# Shaping a minibinder against a bacterial nucleotidyltransferase

An arginine on a strand is the landmark of this site on a bacterial nucleotidyltransferase family protein. It shares the surface with several aspartates, a methionine and a loop tyrosine.

Target sequence: MTDPDLISLFVQPLNRLRIPYLVTGGVAAVIYGEPRLTRDIDLVLDLRAGDVPRLAGAWSTGDFYVPPVEVMAEEAARPAHGHFNIMHQDTAFRADVYCLGSEDELGAWALRHARQIRIGDDEVAVAPVEYVIVKKMQYFMTGGSDRHLRDIRAMLRLCGDQVDQAELERWLDQLNLRRVWNDVIQRQAES

Starting 65-residue binder: MTEREEVVAAYVEFLTNQDLAMNREDPDFQPDGGKLRELFERYGVDPEDVMREAYRRYREERRRR

Here is the predicted structure of the unmutated complex.
Amino acid sequence: MTDPDLISLFVQPLNRLRIPYLVTGGVAAVIYGEPRLTRDIDLVLDLRAGDVPRLAGAWSTGDFYVPPVEVMAEEAARPAHGHFNIMHQDTAFRADVYCLGSEDELGAWALRHARQIRIGDDEVAVAPVEYVIVKKMQYFMTGGSDRHLRDIRAMLRLCGDQVDQAELERWLDQLNLRRVWNDVIQRQAES
Amino acid sequence: MTEREEVVAAYVEFLTNQDLAMNREDPDFQPDGGKLRELFERYGVDPEDVMREAYRRYREERRRR
Repeated sequence: MTDPDLISLFVQPLNRLRIPYLVTGGVAAVIYGEPRLTRDIDLVLDLRAGDVPRLAGAWSTGDFYVPPVEVMAEEAARPAHGHFNIMHQDTAFRADVYCLGSEDELGAWALRHARQIRIGDDEVAVAPVEYVIVKKMQYFMTGGSDRHLRDIRAMLRLCGDQVDQAELERWLDQLNLRRVWNDVIQRQAES
Repeated sequence: MTEREEVVAAYVEFLTNQDLAMNREDPDFQPDGGKLRELFERYGVDPEDVMREAYRRYREERRRR
């Protein structure tokens, strides 16, 4: 039996449905940076109320734990922080779905600028590297984990020539992240 | 505690930890879906019923924060 993977389980159905999405979080960090094992895929969806029944029907409830359609609709309708999970029963692999909030300008920008990356036979919409970097700065600001800084440095080392520097700086300024960025990313790089 | 209540409580904890992980990306708050899978299999509860109740409770708890 071929082992299922996160792309075949969770991205292929989204491609078939043509619901706007992007892959972010740990899988995006692996794509742009250092490899690591992960059992979940983080997805941002521009999920409208009309799309919810189609999304809920994309996975068999005999093979997946899928939230009731009204739960998905309620989460998608939240102005911020709507989320739900879809879990493959046999492997416990899961998709962590984050609904695009009405005031999330960075998320909206990222969805419009998603990178299409071929992984095997699949086209995968991946968050722009600038989005991933900015999100990790926000997470560092909230929780302080050095892991986020290490991921950022790895992405800059491995993919730095692909980063739109002007766009990155614009988001850092708009989200009030520039001062910390200078202190923890640029100052340390000067040593 | 009934079997259903145990699974509902575990799912609420999972959702809460996921929200904390999203905001902090802290390894100590990484949710473990394997435990939920094991509870669903072990107890034979209706997953739709469990998820409906868990999201209802999670939403109420989140509003209080």

All structures were modelled, and each edit's effect on binding was computed rather than measured. Every round began from the baseline, meaning the best design so far. Edited residues always belong to the binder, and their partners to the target.

## Round 1

The first edit was asparagine 23 to leucine, in helix 1, where the asparagine grazed the target's Tyr139 and Thr142. It was predicted to boost binding and was kept. Leu23 only brushed Thr142, so contacts did not explain the gain, though leucine's greater preference for helices may have contributed.

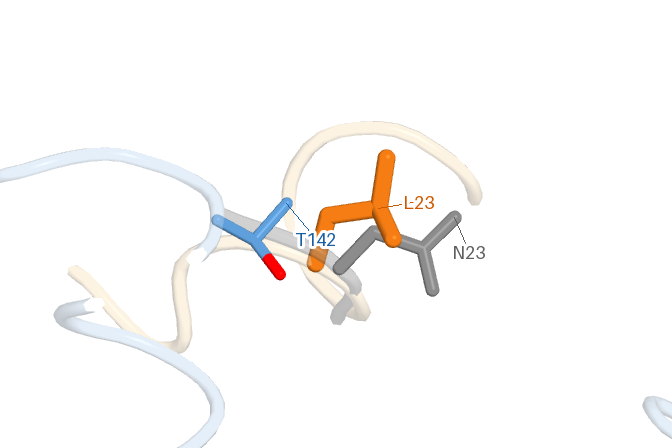
Asparagine 23 to leucine beside Thr142, with the old side chain gray, the new one orange and the target's residues blue. Here and below, any dashes link polar atoms that lie close in one sampled model; the description keeps to bonds found in a majority of the models.

## Round 2

Methionine 22 to isoleucine, in helix 1, came with glutamine 30 to lysine, in the following loop. The methionine had rested on His83 and Tyr98, while the glutamine skimmed Asp40 and Arg94.

The pair was predicted to be helpful and joined the baseline. Ile22 preserved the packing, and Lys30 formed salt bridges with Asp40, Asp42 and Asp96. A positive charge in that acidic cluster was a plausible benefit, although neither edit was tested alone.

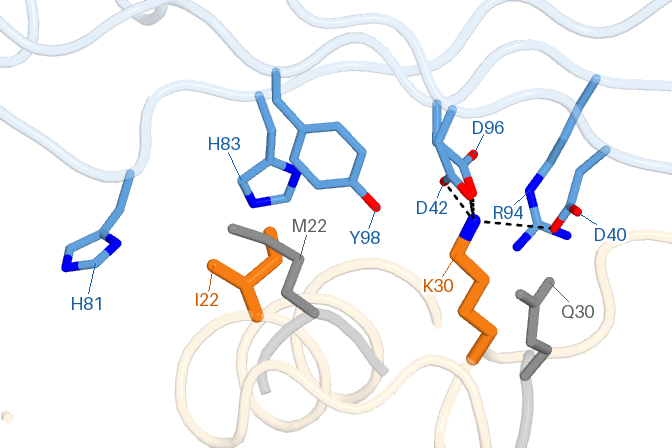
Glutamine 30 to lysine and methionine 22 to isoleucine, with the target's Asp40, Asp42, His83, Asp96 and Tyr98.

## Round 3

Arginine 37 to leucine altered helix 2, where the arginine lay against Tyr65, Gln89 and Ala92 and hydrogen-bonded to the Gln89 backbone. The edit was predicted to be harmless, but the baseline stayed. Leu37 packed against Tyr65, Met87 and Ala92, perhaps trading the hydrogen bond for nonpolar contact of similar value.

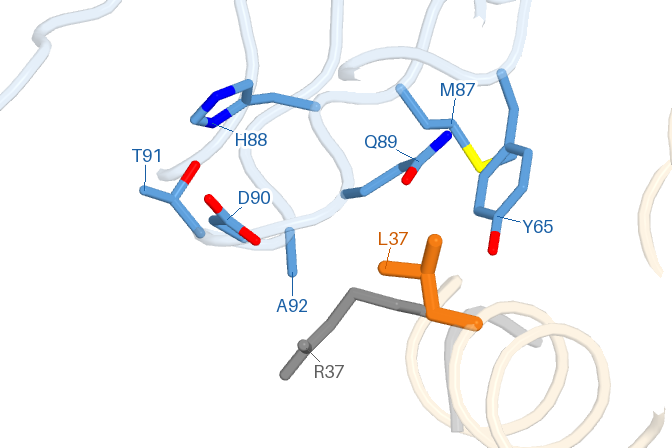
Arginine 37 to leucine, with the target's Tyr65, Met87, Gln89 and Ala92.

## Round 4

Helix 1 received glutamine 18 to leucine and isoleucine 22 to valine. Both old residues touched His83; Gln18 also hydrogen-bonded to Asn85, and Ile22 reached Tyr98. Predicted binding diminished, and the edits were dropped. Leu18 met His83 and Asp96 without the hydrogen bond, while the shorter Val22 retained only Tyr98. Either loss could have mattered.

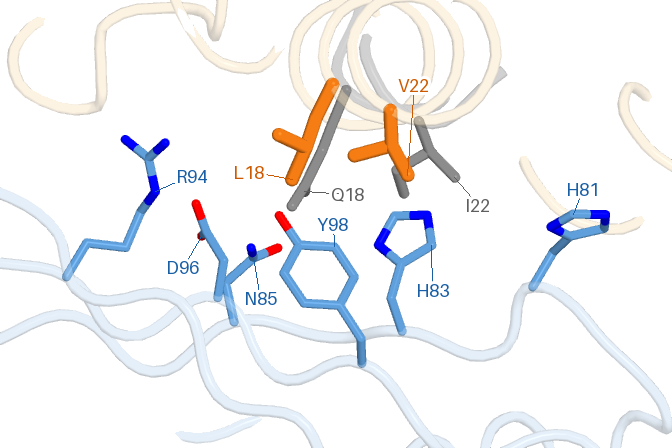
Glutamine 18 to leucine and isoleucine 22 to valine, with the target's His83, Asn85, Asp96 and Tyr98.

## Round 5

Glutamate 25 to aspartate changed a loop residue lying on Tyr139, and tyrosine 55 to glutamate changed a helix 3 residue lying on Val71 and Glu75. The combination was predicted to be very harmful and was discarded. No reliable binding arrangement emerged, possibly because an aromatic ring had given way to a negative charge facing an acidic target helix.

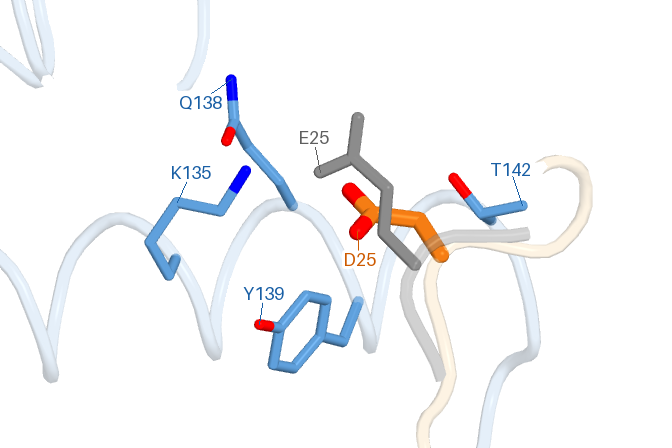
Glutamate 25 to aspartate, with the target's Lys135, Gln138, Tyr139 and Thr142.

## Round 6

The loop took proline 27 to glycine and glycine 33 to glutamate. Pro27 had packed against Tyr139 and His148, whereas Gly33 hardly reached Met87 and Arg94.

Together they were predicted to boost binding, and both were carried forward. Gly27 made little contact, but Glu33 lay against Met87 and formed a salt bridge with Arg94, the landmark arginine. That pairing, perhaps aided by a more flexible loop, may have outweighed the lost proline packing.

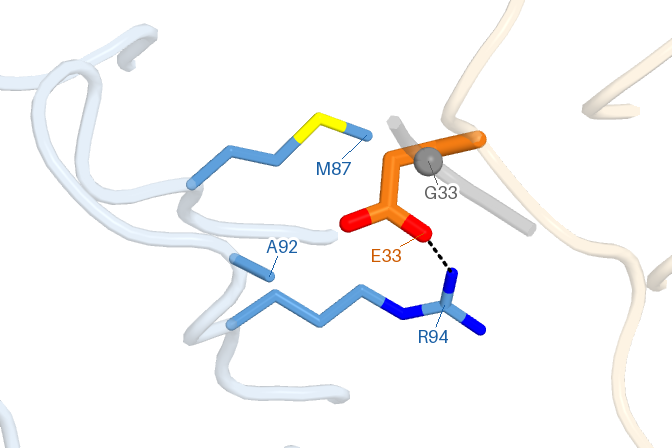
Glycine 33 to glutamate, with the target's Met87, Ala92 and Arg94.

## Round 7

Phenylalanine 14 to methionine accompanied glutamine 18 to leucine in helix 1. The ring had covered Asn85, Met87 and Arg94, and the glutamine touched His83 and hydrogen-bonded to Asn85. Predicted binding fell sharply, so neither was kept. Met14 merely grazed Asn85, and Leu18 held only His83, suggesting a poorer fit against the target's strands.

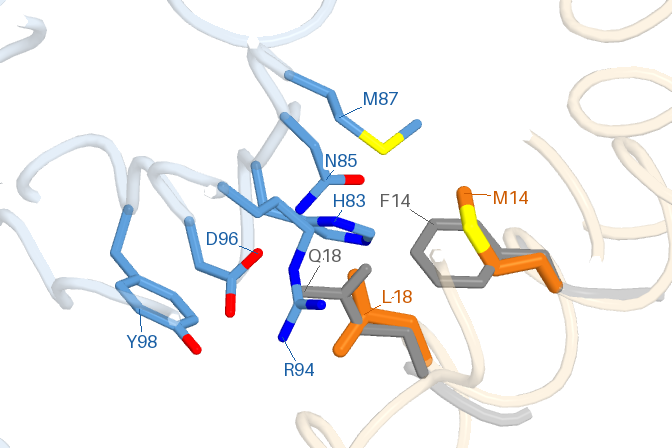
Glutamine 18 to leucine and phenylalanine 14 to methionine, with the target's His83, Asn85, Met87 and Arg94.

## Round 8

Arginine 37 to tyrosine was paired with glutamate 25 to methionine. By now Arg37 touched Ala92 and hydrogen-bonded to the backbone of His88, Thr91 and Phe93, while Glu25 only skimmed Tyr139 and Thr142.

The variant was predicted to diminish binding greatly and was set aside. Met25 stayed peripheral. Tyr37 packed broadly but kept only the backbone bond to His88, and extra packing may have been a poor substitute for arginine's several hydrogen-bond donors.

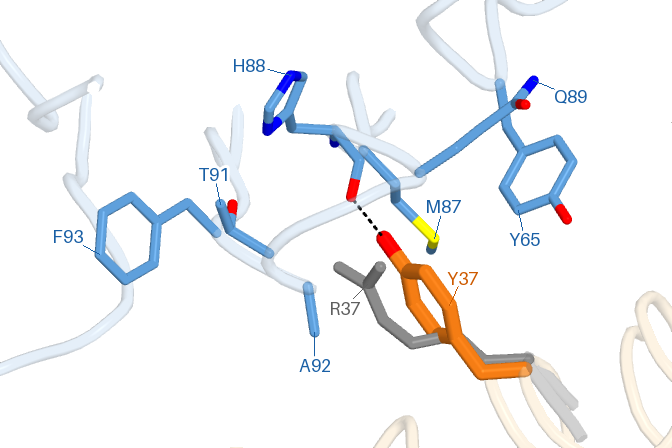
Arginine 37 to tyrosine, with the target's Tyr65, Met87, His88, Gln89 and Ala92.

## Round 9

Next came isoleucine 22 to arginine, at the contact with His83 and Tyr98, and arginine 37 to asparagine, at the backbone bonds around Thr91. These edits were predicted to be strongly harmful and were dropped. Arg22 lost His83, and Asn37 kept Ala92 but bonded to the Gln89 backbone instead. Asparagine was probably too short to reach the former partners.

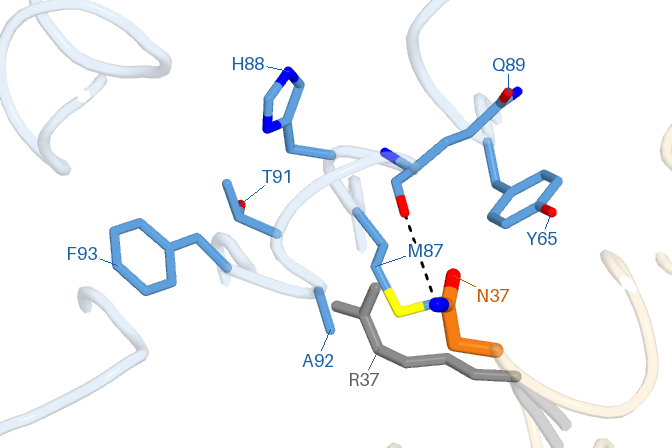
Arginine 37 to asparagine, with the target's His88, Gln89, Thr91, Ala92 and Phe93.

## Round 10

Arginine 37 to leucine returned alongside glutamate 41 to lysine, also in helix 2. Arg37 held its backbone bonds, and Glu41 lightly touched Tyr65 and Gln89.

A large loss of binding was predicted, and the baseline stood. Leu37 packed as in round 3, while Lys41 remained marginal. Arginine had perhaps become more valuable since its bonds rearranged in round 6, though the lysine could have shared the blame.

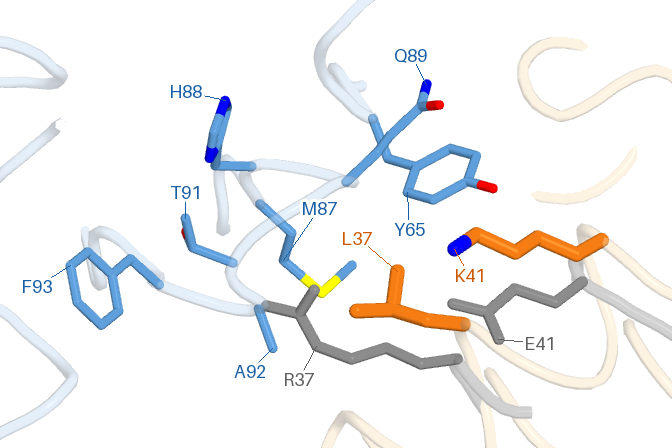
Arginine 37 to leucine and glutamate 41 to lysine, with the target's Tyr65, Met87, Gln89 and Ala92.

## Round 11

Leucine 15 to tyrosine changed a helix 1 residue that brushed Asn85, and lysine 30 to arginine changed the partner of Asp42 and Asp96. Predicted to be very harmful, the pair was discarded. The binder could not be placed with confidence. Charge was conserved, so added bulk at either position was a possible cause.

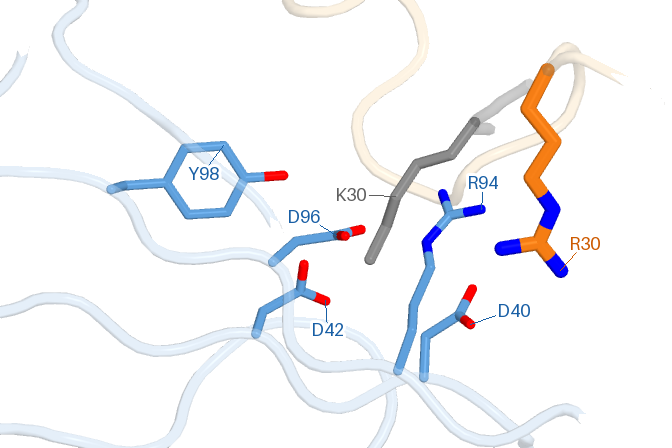
Lysine 30 to arginine, overlaid on the earlier pose, with the target's Asp40, Asp42 and Asp96.

## Round 12

This round combined glutamate 25 to histidine with methionine 51 to aspartate. Glu25 grazed Tyr139 and Thr142, while Met51, in helix 3, lay along Tyr65, Val66, Pro67 and Pro68. The edits were predicted to diminish binding severely and were not kept. No dependable complex emerged, plausibly because burying a charge against that nonpolar stretch is costly.

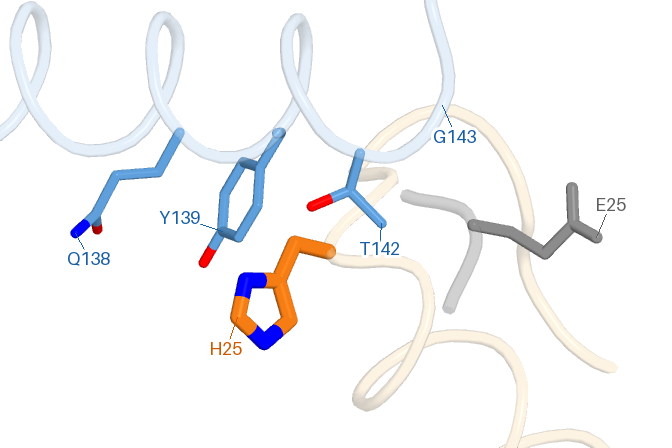
Glutamate 25 to histidine, overlaid on the earlier pose, with the target's Tyr139 and Thr142.

## Round 13

Tyrosine 11 to leucine, in helix 1, came with glutamate 41 to arginine. Tyr11 had scarcely touched Met87, and Glu41 skimmed Tyr65 and Gln89.

Predicted binding dropped steeply, leaving the baseline in place. Leu11 brushed Met87 and Arg41 brushed Asp90, but the whole binder shifted. Its Lys30 lost the aspartates and approached the target's Arg147, while its Arg37 neared the target's Arg39. The edits may therefore have acted indirectly, through the binder's positioning.

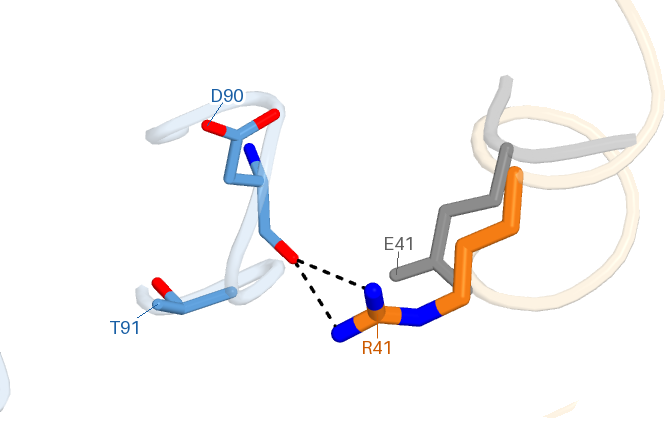
Glutamate 41 to arginine, with the old binder overlaid on the new pose beside the target's Asp90 and Thr91.

## Round 14

The loop received glutamate 25 to phenylalanine and lysine 30 to asparagine. Glu25 sat loosely by Tyr139 and Thr142, and Lys30 bridged Asp42 and Asp96. This was predicted to be highly harmful and was dropped. Phe25 packed against Gln138, Tyr139 and Thr142, but Asn30 found no stable partner. The lost salt bridges probably outweighed the new packing.

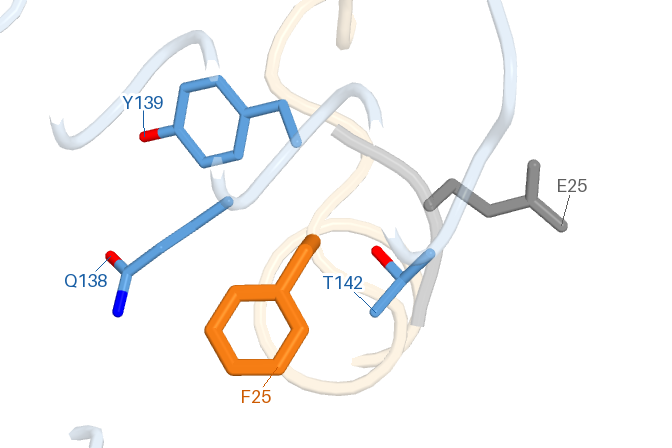
Glutamate 25 to phenylalanine, with the old binder overlaid on the new pose beside the target's Gln138, Tyr139 and Thr142.

## Round 15

Phenylalanine 40 to serine replaced a helix 2 ring that rested on Tyr65. This edit alone was predicted to diminish binding greatly, so Phe40 stayed. The variant had no convincing placement on the target. A small polar side chain presumably could not cover Tyr65, and it may also have loosened the binder's fold.

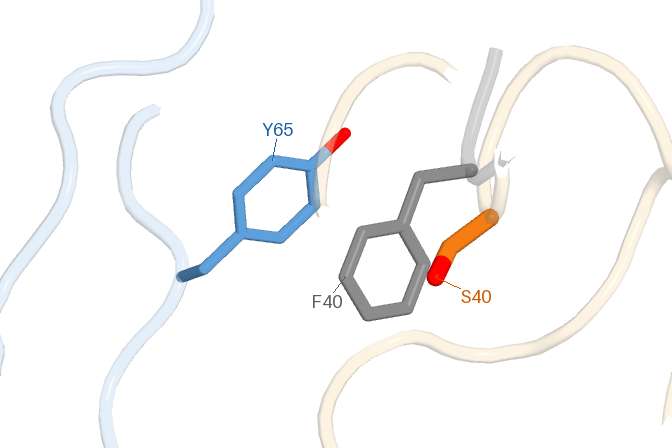
Phenylalanine 40 to serine, overlaid on the earlier pose, with the target's Tyr65.

## Round 16

Glutamate 33 to aspartate was tried with arginine 59 to glutamine, in helix 3. Glu33 had touched Met87 and paired with Arg94, and Arg59 had paired with Glu74. The edits were predicted to be harmless but were not adopted. Asp33 kept the same contacts, while Gln59 lay against Glu74 and hydrogen-bonded to Glu75, perhaps offsetting the lost salt bridge.

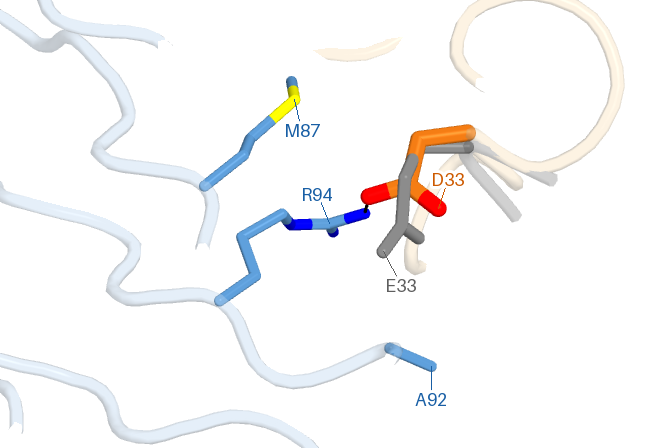
Glutamate 33 to aspartate, with the target's Met87, Ala92 and Arg94.

## Round 17

Glutamate 41 to arginine reappeared with tyrosine 58 to methionine, in helix 3. Both old residues made only glancing contacts, Glu41 with Tyr65 and Gln89, and Tyr58 with Glu75, Arg78 and His83.

The pair was predicted to be helpful and entered the baseline. Both new side chains remained peripheral, and although the binder's Arg37 gained a bond to the Ala92 backbone, contacts explained little. The result did suggest that replacing Tyr11 had been the larger problem in round 13.

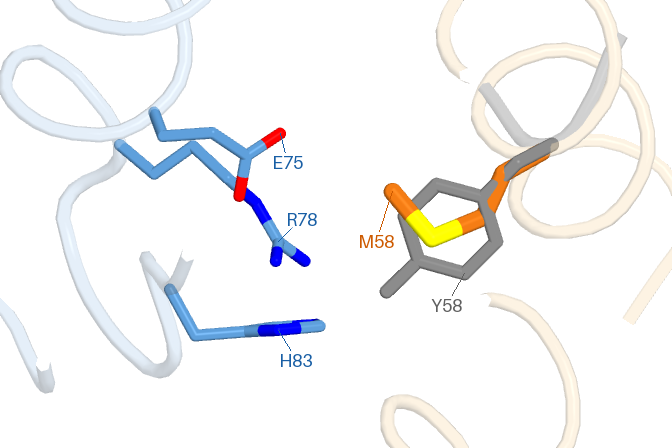
Tyrosine 58 to methionine, with the target's Glu75, Arg78 and His83.

## Round 18

Glutamate 25 to aspartate and aspartate 28 to glutamate both altered the loop. Glu25 made a backbone hydrogen bond to Thr142, while Asp28 paired with Arg147 and hydrogen-bonded to Ser145 and His148.

Predicted binding was about unchanged, and the baseline stayed. Asp25 added Tyr139 packing and a Lys135 salt bridge, while Glu28 lost Ser145, so the effects may have cancelled. Tolerance of Asp25 here also pointed toward the Tyr55 edit as the trouble in round 5.

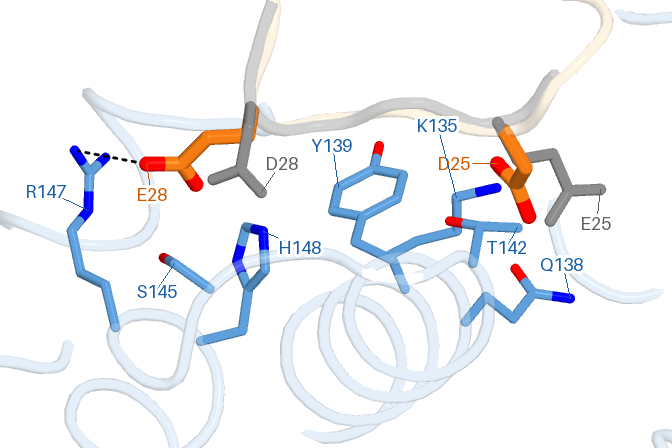
Aspartate 28 to glutamate and glutamate 25 to aspartate, with the target's Lys135, Tyr139, Ser145, Arg147 and His148.

## The final design

The best design came from round 17 and was predicted to bind far better than the start. It carried Ile22, Leu23, Gly27, Lys30, Glu33, Arg41 and Met58, and its interface was modelled with confidence.

Final sequence: MTEREEVVAAYVEFLTNQDLAILREDGDFKPDEGKLRELFRRYGVDPEDVMREAYRRMREERRRR

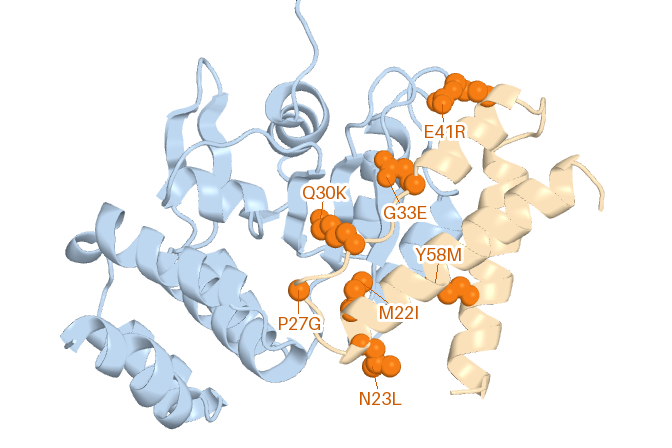
The final complex, with the target pale blue, the binder pale orange and side chains that differ from the start as orange spheres.

## What this target wants

The predictions favored complementary charges in the binder's loop: lysine at 30 for the target's Asp42 and Asp96, and an acid of either length at 33 for Arg94 and at 28 for Arg147. With that loop in place, they favored arginine at 37 for the target backbone around His88 to Phe93.

Against the target's strands, the preferred binder residues were an aromatic Phe14, a hydrogen-bonding Gln18 and a nonpolar Ile22. The binder's Phe40 and Met51 covered the target's Tyr65, and its Tyr55 covered Val71.

The predictions disfavored small polar or charged residues at those packing positions, along with trading salt bridges or hydrogen bonds for bulk. They also suggested caution with lightly contacting binder residues such as Tyr11 and Leu15. Among the losses, only the Phe40 edit was tested alone, so the other warnings remain inferences from paired edits.